Substitutions in a nanobody designed against V-type ATP synthase subunit F

The target is V-type ATP synthase subunit F from an Acholeplasmataceae bacterium: MKAIYALGNSKTVFLFQSIGIEAFLVTNEKAFNEKLKELTNAKIIIVAETLAPFLSDSQKYEKETYPIILFLPMEGKESGLGLEQLKKDVEKAIGIALLR

The starting binder is a 125-residue nanobody: QVQLVESGGGSVQAGGSLRLSCAASGRTISGFLMAWFRQAPGKERENVAVISSSGSSTYYAESVKGRFTISRDNAKNTVYLQMNSLKPEDTAVYYCAALDVGRLRRIGDNNMDYWGQGTQVTVSS

Computed backbone of the complex, before any changes:
């Protein structure tokens, strides 16, 4: 059972699949919030920071138990940010080697 | 520990311009997604503009698109909101907010980690 998923609004999110994290491309507020609801059994959901405006306050009361959200910068791939930086950011935030 | 202090609010006639500033202290804003929100009396607080931690991506509410511009100056630890072609509907308290990119959070917390005290903008017709 997968514990960590990634959501992004560009193809950069699929870099996470190279380290075993299932990734989804979501490009609008509806798709983003629907995918969040689908992933209620996840422990951590990594989210492109550019999707932060789509997270609505209404999510606060829909969840009794839910995953931890980690916002990360993913846009830097077009400007040279690499998979190694993404791995470092995740490992720094969660403090474990789930990314082996 | 980040403190955000807004300035630049005031009264202006419709069609006028104002520039809001948000000075941050305690930590550099270079690792933060920064945003402006506003709240008119009796209304829910709404997101107005967002700028990514790198500054390369921005988002605007439809009601302000083309009139407002968010920018950041990490060297001055400051975020700006340039407001042009102001309308009476823009009257509200404007808040600067910051989200610490790379920090674990639960859904159900505030979606921003730090908030300023707000600055009043009043647009008269």
């Amino acid at each position: 059972m997968k514990a960590i998923y990634a959501l992004g609004n560009s193809k950069t999110v699929f870099l996470f699949q190279s380290i075993g994290i299932e990734a989804f491309l979501v490009t609008n507020e509806k798709a983003f919030n629907e995918k969040l609801k689908e992933l209620t059994n996840a422990k951590i959901i990594i989210v492109a920071e550019t999707l932060a405006p789509f997270l609505s306050d209404s999510q606060k009361y829909e969840k009794e138990t839910y995953p931890i959200i980690l916002f990360l910068p993913m846009e830097g791939k077009e400007s040279g940010l690499g998979l190694e930086q993404l791995k470092k950011d995740v490992e720094k935030a969660i403090g474990i080697a789930l990314l082996r | 520990q980040v403190q955000l202090v807004e300035s630049g609010g005031g009264s202006v006639q419709a069609g006028g311009s104002l520039r809001l500033s948000c000075a941050a202290s305690g930590r550099t804003i270079s690792g933060f997604l920064m945003a402006w929100f506003r709240q008119a009396p009796g209304k829910e607080r709404e997101n107005v503009a967002v700028i990514s931690s790198s500054g390369s991506s921005t988002y605007y509410a439809e009601s302000v698109k083309g009139r407002f511009t968010i920018s950041r100056d990490n060297a001055k630890n400051t975020v700006y909101l340039q407001m042009n072609s102001l309308k009476p509907e823009d009257t509200a308290v404007y808040y600067c907010a910051a989200l610490d990119v790379g920090r674990l959070r639960r859904i159900g917390d505030n979606n921003m980690d730090y908030w300023g005290q707000g600055t009043q903008v009043t647009v008269s017709s």

The site centers on a target strand, Ile68 to Leu72, with Glu49, Pro53 and Leu55 in a nearby helical stretch and Glu75 in a loop. The nanobody's CDR3 runs along the strand, CDR1 meets Glu49, and CDR2 reaches Glu49, Pro53 and Glu75. Numbering is sequential along each chain, without an antibody scheme.

All structures and effects here are computed predictions, plausible but untested by experiment. Each variant is made from and compared with the baseline, the best design so far.

The variant p.Leu33Lys with p.Ser52Asn scores far below the baseline. Originally, Leu33 in CDR1 packs against the target's Glu49, and Ser52 in CDR2 hydrogen-bonds to its Glu75. Lysine beside a glutamate looks attractive, but the variant cannot be placed reliably, so there are no new contacts to interpret.

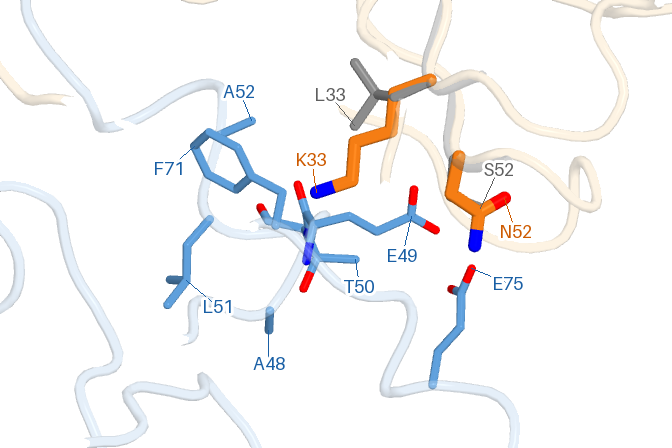
Substitutions p.Leu33Lys and p.Ser52Asn overlaid on the baseline pose near Glu49 and Glu75, with old side chains gray, new ones orange and target residues blue. Dashes in these pictures mark polar contacts in a single prediction; the text counts only contacts that most of the models share.

Combining p.Ser56Gly and p.Arg106His is predicted to be tolerated, without gain, so the baseline stays. Glycine gives up a CDR2 hydrogen bond to the target's Glu75. In CDR3, histidine rests on the target's Thr65 and Ile68, where arginine only grazed Ile68, while binder Ile107 loses target Tyr66. These changes may offset one another.

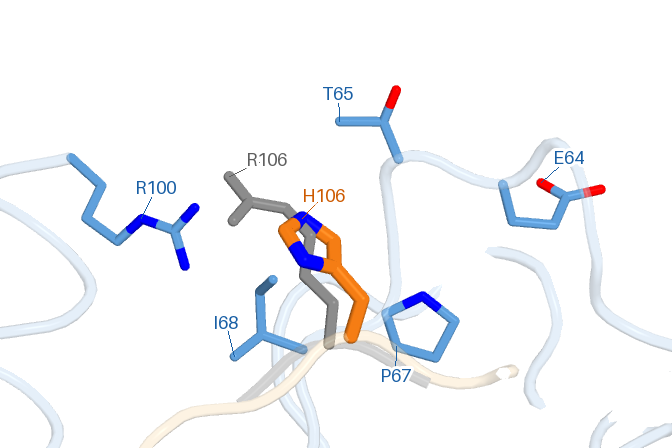
Substitution p.Arg106His with target Glu64, Thr65, Pro67 and Ile68.

The pair p.Ser56Arg and p.Gly102Ser is predicted to impair binding. Arg56 lies against the target's Glu75 without the former hydrogen bond, and binder Ser57 loses its own. In CDR3, the backbone bond from Gly102 to target Phe71 disappears, and binder Val101 leaves target Leu72 and Pro73. Glycine may permit a backbone shape that serine disfavors.

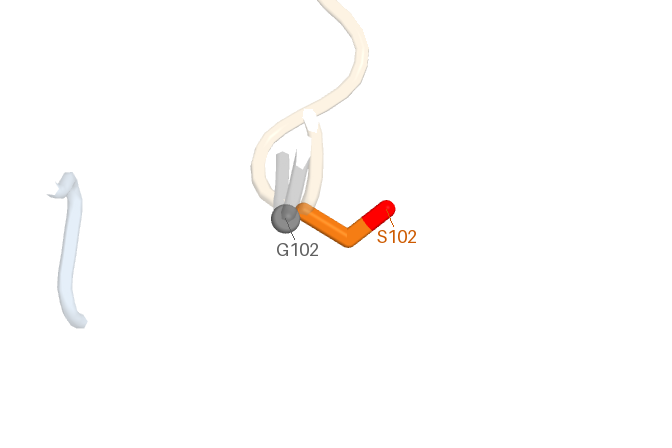
Substitution p.Gly102Ser, with the old binder overlaid on the new pose and no target residue near enough to draw.

Together, p.Val101Met and p.Gly108Glu are predicted to be very damaging. In CDR3, Val101 had nestled among the target's Glu49, Leu72 and Pro73, while Gly108 skimmed its Lys60 and Tyr66. No dependable binding mode emerges, leaving it open whether the long methionine or the new charge is responsible.

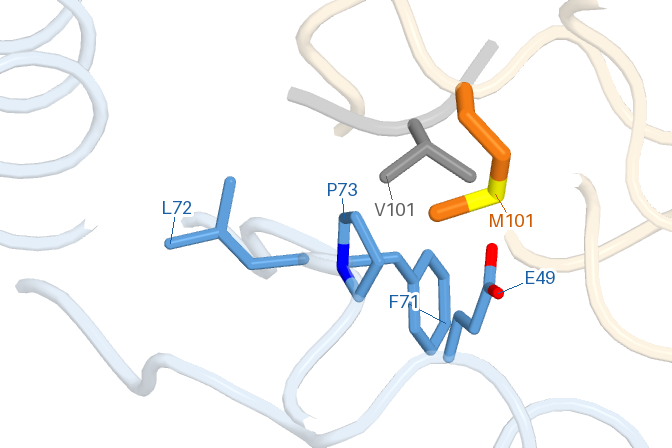
Substitution p.Val101Met with target Glu49, Phe71, Leu72 and Pro73.

With p.Leu33Arg and p.Ser53Asn, the design scores far below the baseline. Both positions face the target's Glu49, which Leu33 packs against and Ser53 hydrogen-bonds, partly through backbone. The variant's placement is uncertain, but larger polar side chains may disrupt this close fit.

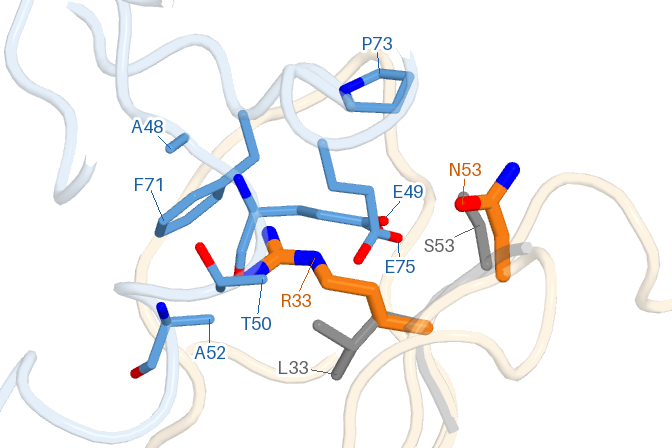
Substitutions p.Leu33Arg and p.Ser53Asn overlaid on the baseline pose around target Glu49.

Introducing p.Arg106Asn and p.Ile107Phe leaves predicted binding about level. Asn106, like arginine, hardly engages the target. Phe107 keeps isoleucine's contacts with target Gln59, Tyr66 and Ile69, adds Leu36, Leu55 and Pro67, and forms a backbone hydrogen bond with Pro67. The contacts do not explain why this brings no gain, and the variant is set aside.

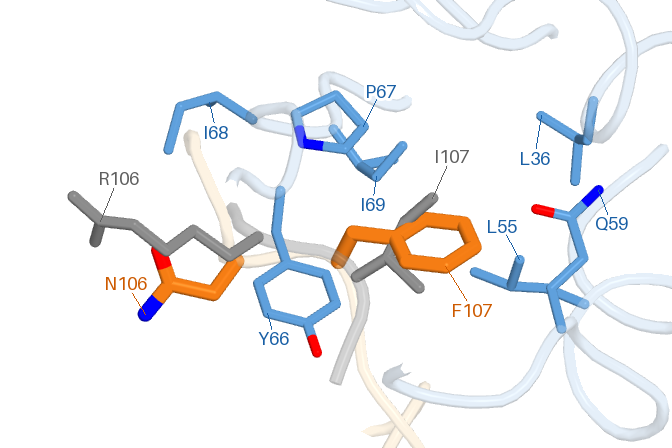
Substitutions p.Ile107Phe and p.Arg106Asn with target Leu36, Leu55, Gln59 and Tyr66 to Ile69.

Pairing p.Leu33Lys with p.Ser57Ala is predicted to destabilize the complex severely. Alanine cannot offer Ser57's hydroxyl to the target's Glu75, and lysine again replaces the leucine against its Glu49. No credible arrangement is found. Suspicion of Lys33 grows, although both variants containing it also alter a serine bonded to Glu75.

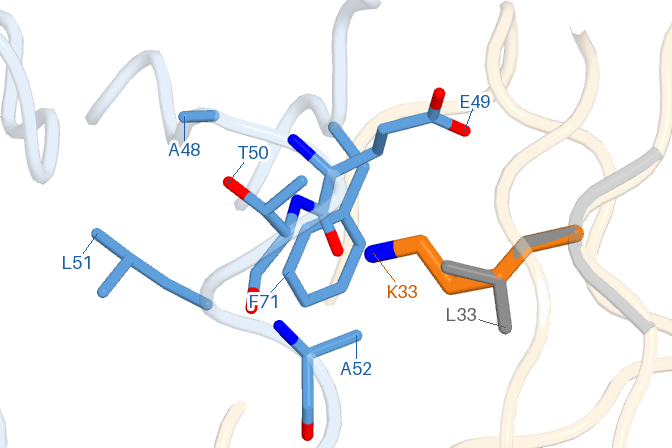
Substitution p.Leu33Lys overlaid on the baseline pose near target Glu49, Ala52 and Phe71.

The CDR3 substitutions p.Asp109Arg and p.Asn111Ile are predicted to improve binding, and both enter the baseline. Asn111 already touched the target's Leu55; isoleucine keeps that contact and adds Phe71, a sensible match for a hydrophobic patch. Position 109 stays peripheral, brushing target Gln59 instead of Lys60. The added packing is the likelier explanation, though neither change is tested alone.

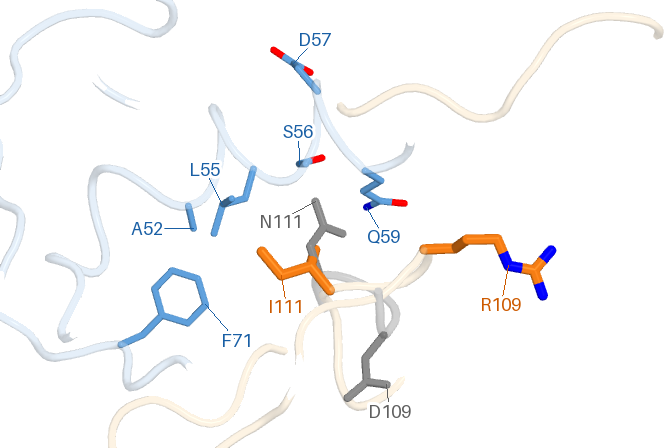
Substitutions p.Asn111Ile and p.Asp109Arg with target Ala52, Leu55, Gln59 and Phe71.

A variant carrying p.Val50Ile and p.Arg105Ile scores far below this baseline. Val50 in CDR2 sat on the target's Pro53. Arg105 in CDR3 paired its backbone with target Ile69 and packed against Ile69 and Phe71. The new complex is too uncertain to read; crowding at Pro53 and loss of arginine's long reach are both possible.

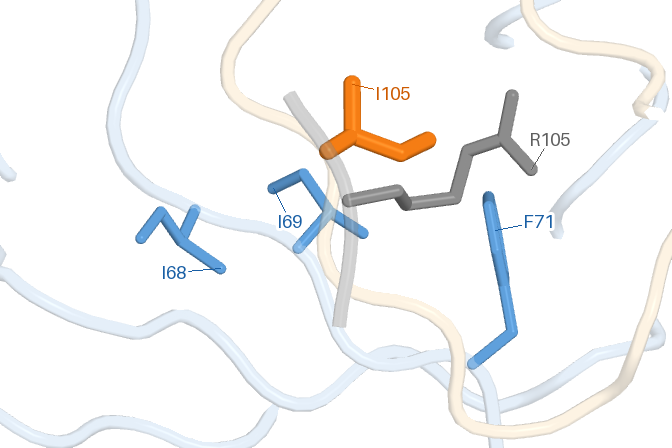
Substitution p.Arg105Ile overlaid on the baseline pose beside target Ile68, Ile69 and Phe71.

Adding aromatic rings through p.Leu33Phe and p.Gly102Tyr is predicted to be damaging. Phe33 spreads from the target's Glu49 onto Ala52 and Pro53, Tyr102 reaches its Leu72, Pro73 and Asp89, and binder Arg109 gains a salt bridge to target Glu62. However, position 102 loses its backbone bond to target Phe71, as it did with serine. That bond may matter more than extra packing.

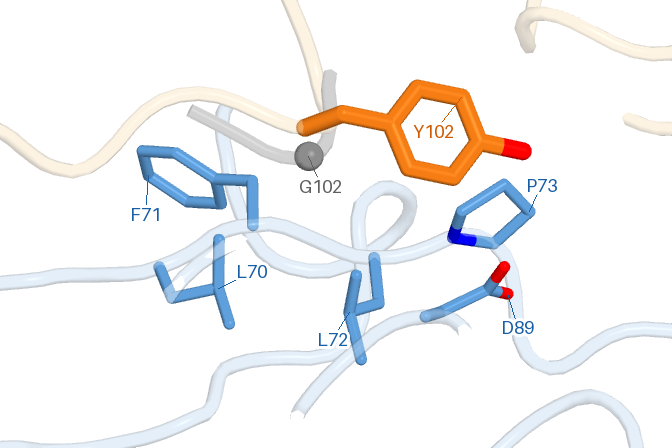
Substitution p.Gly102Tyr with target Leu70 to Pro73 and Asp89.

The combination p.Leu33Ile and p.Leu99Gln is predicted to impair binding greatly. Ile33 adds the target's Ala52 and Phe71 to Glu49, and Gln99 in CDR3 still meets Phe71, but the nanobody shifts. Its framework Phe37 and Asn47 replace Tyr59 on target Pro53, and its Val101 loses target Leu72 and Pro73. Branching at 33 or a polar amide against Phe71 could unsettle the fit.

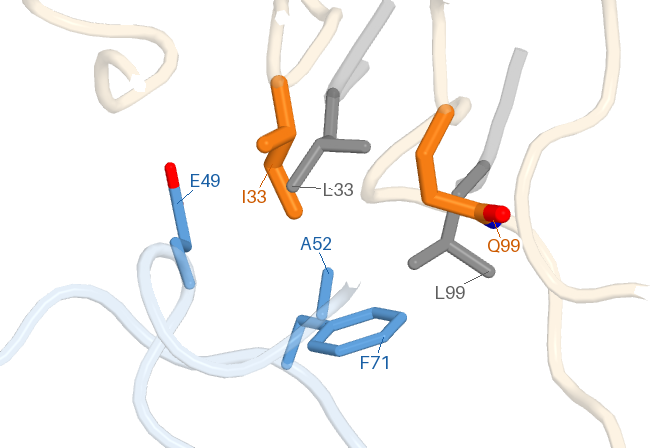
Substitutions p.Leu33Ile and p.Leu99Gln with target Glu49, Ala52 and Phe71.

Bringing together p.Ser56Gly and p.Ile107Leu is predicted to be advantageous, and this becomes the baseline. Ile107 by now contacts the target's Leu55 and Ile69; leucine extends to Tyr61 and Tyr66, while binder Arg106 settles on target Ile68. Gly56 again forfeits the bond to target Glu75. Since it appeared earlier in a neutral variant, leucine's fit is the more plausible source of the gain.

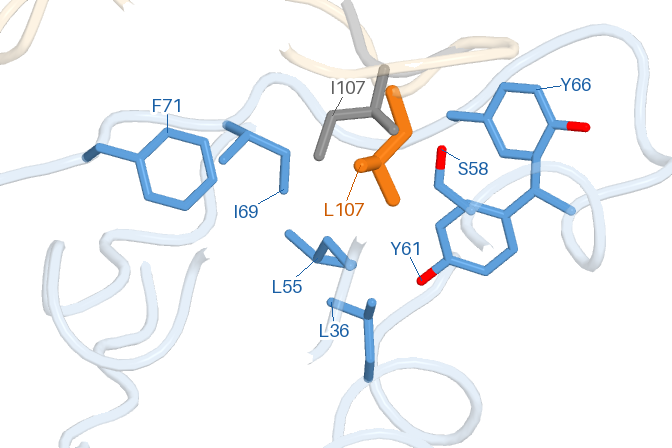
Substitution p.Ile107Leu with target Leu55, Tyr61, Tyr66 and Ile69.

With p.Leu33His and p.Val50Ile, the complex is predicted to be strongly destabilized. The original side chains cover the target's Glu49 and Pro53, respectively, and the variant finds no convincing position. Both substitutions resemble or repeat earlier ones from poorly scoring pairs, so their effects cannot be separated.

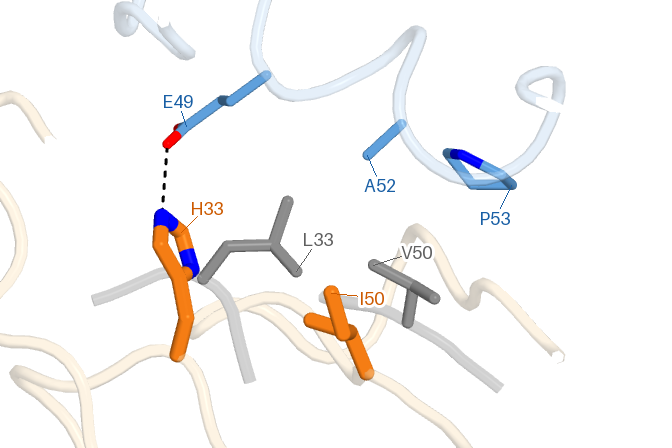
Substitutions p.Leu33His and p.Val50Ile with target Glu49, Ala52 and Pro53.

The CDR3 pair p.Val101Leu and p.Met112Tyr scores above the baseline and is carried forward. Leu101 keeps the target's Glu49 and Pro73 and trades Leu72 for Phe71, while binder Leu104 gains target Ile44. Leucine may fill this largely nonpolar surface better. Neither methionine nor tyrosine at 112 contacts the target consistently, though an indirect effect on the loop is possible.

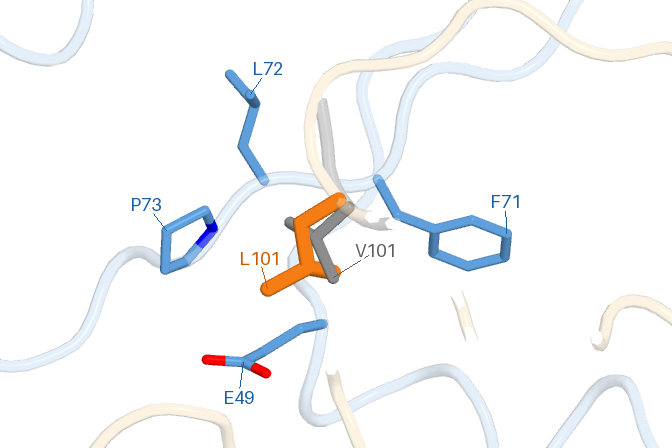
Substitution p.Val101Leu with target Glu49, Phe71, Leu72 and Pro73.

Predicted binding is essentially unchanged by p.Leu33Phe with p.Gly108Ser, and neither is kept. Phe33 adds the target's Pro53 to Glu49 and Ala52, while position 108 remains at the margin near its Glu62. Binder Arg109 gains a backbone hydrogen bond to Glu62, but binder Leu104 loses target Ile44. Phenylalanine thus seems acceptable at 33, which points toward Tyr102 in the earlier aromatic pair.

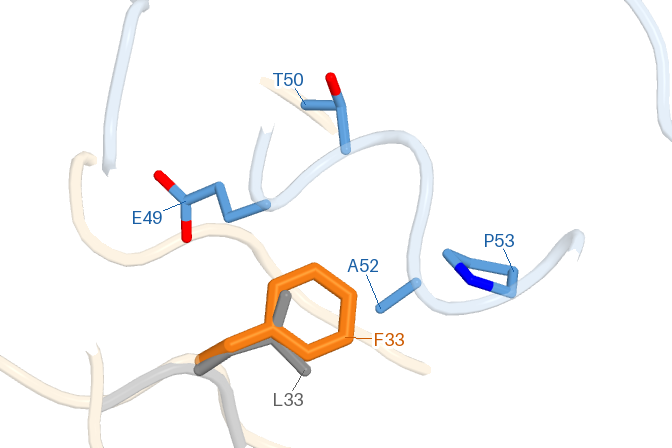
Substitution p.Leu33Phe with target Glu49, Thr50, Ala52 and Pro53.

Substituting p.Leu101Lys and p.Leu104Tyr is predicted to be highly damaging. Lys101 retains the target's Pro73 but loses Glu49 and Phe71. Tyr104 keeps target Ile68 and reaches its Arg100, abandoning Ile44, Leu70 and Ala93, and binder Leu107 leaves target Leu55. A charge and a bulky polar ring probably suit these hydrophobic surfaces poorly.

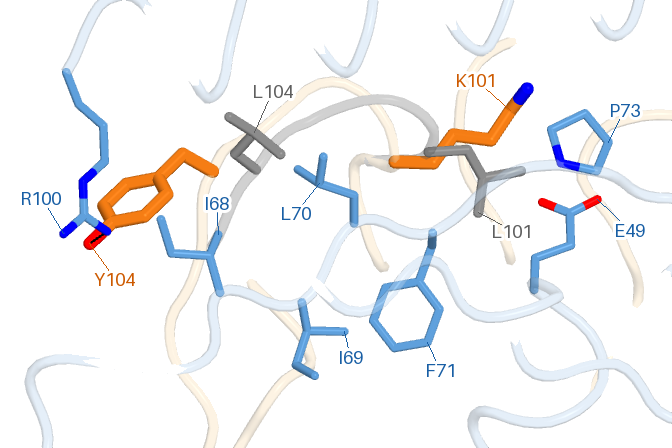
Substitutions p.Leu104Tyr and p.Leu101Lys with target Glu49, Ile68 to Phe71, Pro73 and Arg100.

The variant p.Ser57Asn with p.Gly108Ser is predicted to be tolerated, scoring level with the baseline, which stands. Asparagine preserves serine's hydrogen bonding to the target's Glu75 and adds contact with its Thr50, while Ser108 again only skims target Glu62. Binder Arg106 gains a bond to the backbone of target Glu64 as binder Leu104 loses target Ile44. Either donor appears adequate at 57.

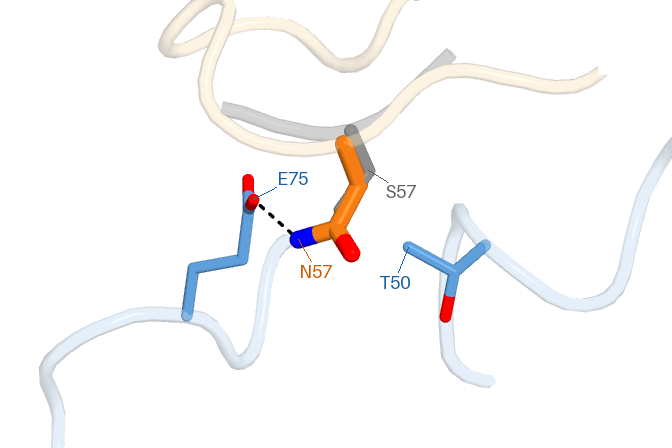
Substitution p.Ser57Asn with target Thr50 and Glu75.

The pair p.Leu33Arg and p.Arg109Thr scores far below the baseline. Leu33 had packed on the target's Glu49 and Ala52, and Arg109 by now forms a salt bridge with its Glu62, which threonine cannot make. No trustworthy complex results, as with every variant placing a positive charge at 33.

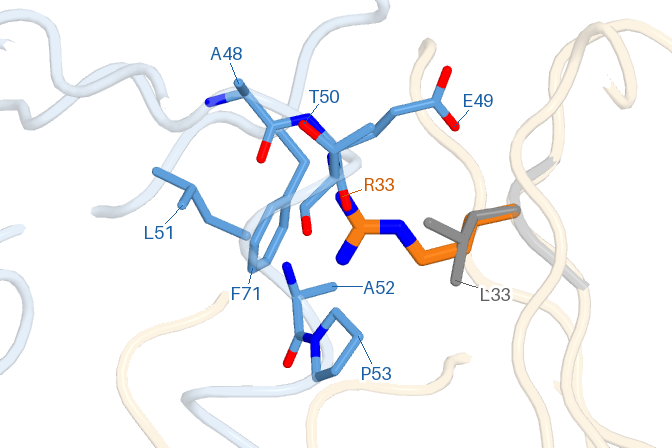
Substitution p.Leu33Arg overlaid on the baseline pose near target Glu49, Ala52, Pro53 and Phe71.

The best design carries p.Ser56Gly, p.Val101Leu, p.Ile107Leu, p.Asp109Arg, p.Asn111Ile and p.Met112Tyr. It scores far above the start, with a confidently modelled interface: QVQLVESGGGSVQAGGSLRLSCAASGRTISGFLMAWFRQAPGKERENVAVISSSGGSTYYAESVKGRFTISRDNAKNTVYLQMNSLKPEDTAVYYCAALDLGRLRRLGRNIYDYWGQGTQVTVSS

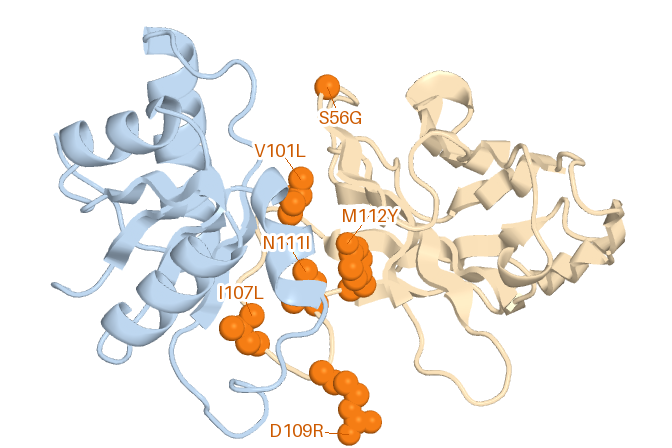
The final complex, with the target pale blue, the binder pale orange and side chains differing from the start as orange spheres.

The predictions favor a CDR3 that pairs its backbone with the target strand, through Gly102 to target Phe71 and Arg105 to target Ile69, and surrounds that pairing with aliphatic side chains. Binder Leu99, Leu101 and Ile111 converge on target Phe71. Leu104 covers the target's Ile44, Ile68, Leu70 and Ala93, and Leu107 its Leu55, Tyr61 and Ile69. At the edge, binder Arg109 complements target Glu62.

Elsewhere they favor hydrophobic packing at binder position 33, with leucine or phenylalanine, and retention of Val50 and Tyr59 on target Pro53. Small hydrogen-bond donors suit the target's glutamates: binder Ser53 for Glu49, and Ser52, Ser54 and serine or asparagine at 57 for Glu75. Binder position 56 can do without its hydroxyl, and 106 accepts several side chains.

Because substitutions came in pairs, the warnings are inferences. The predictions argue against lysine, arginine or histidine at binder position 33 despite the adjacent glutamate, against replacing Gly102 or enlarging Val50, and against polar or charged replacements for the leucines at 99, 101 and 104. Extra contacts appear most useful when they add hydrophobic fit and leave the backbone pairing intact.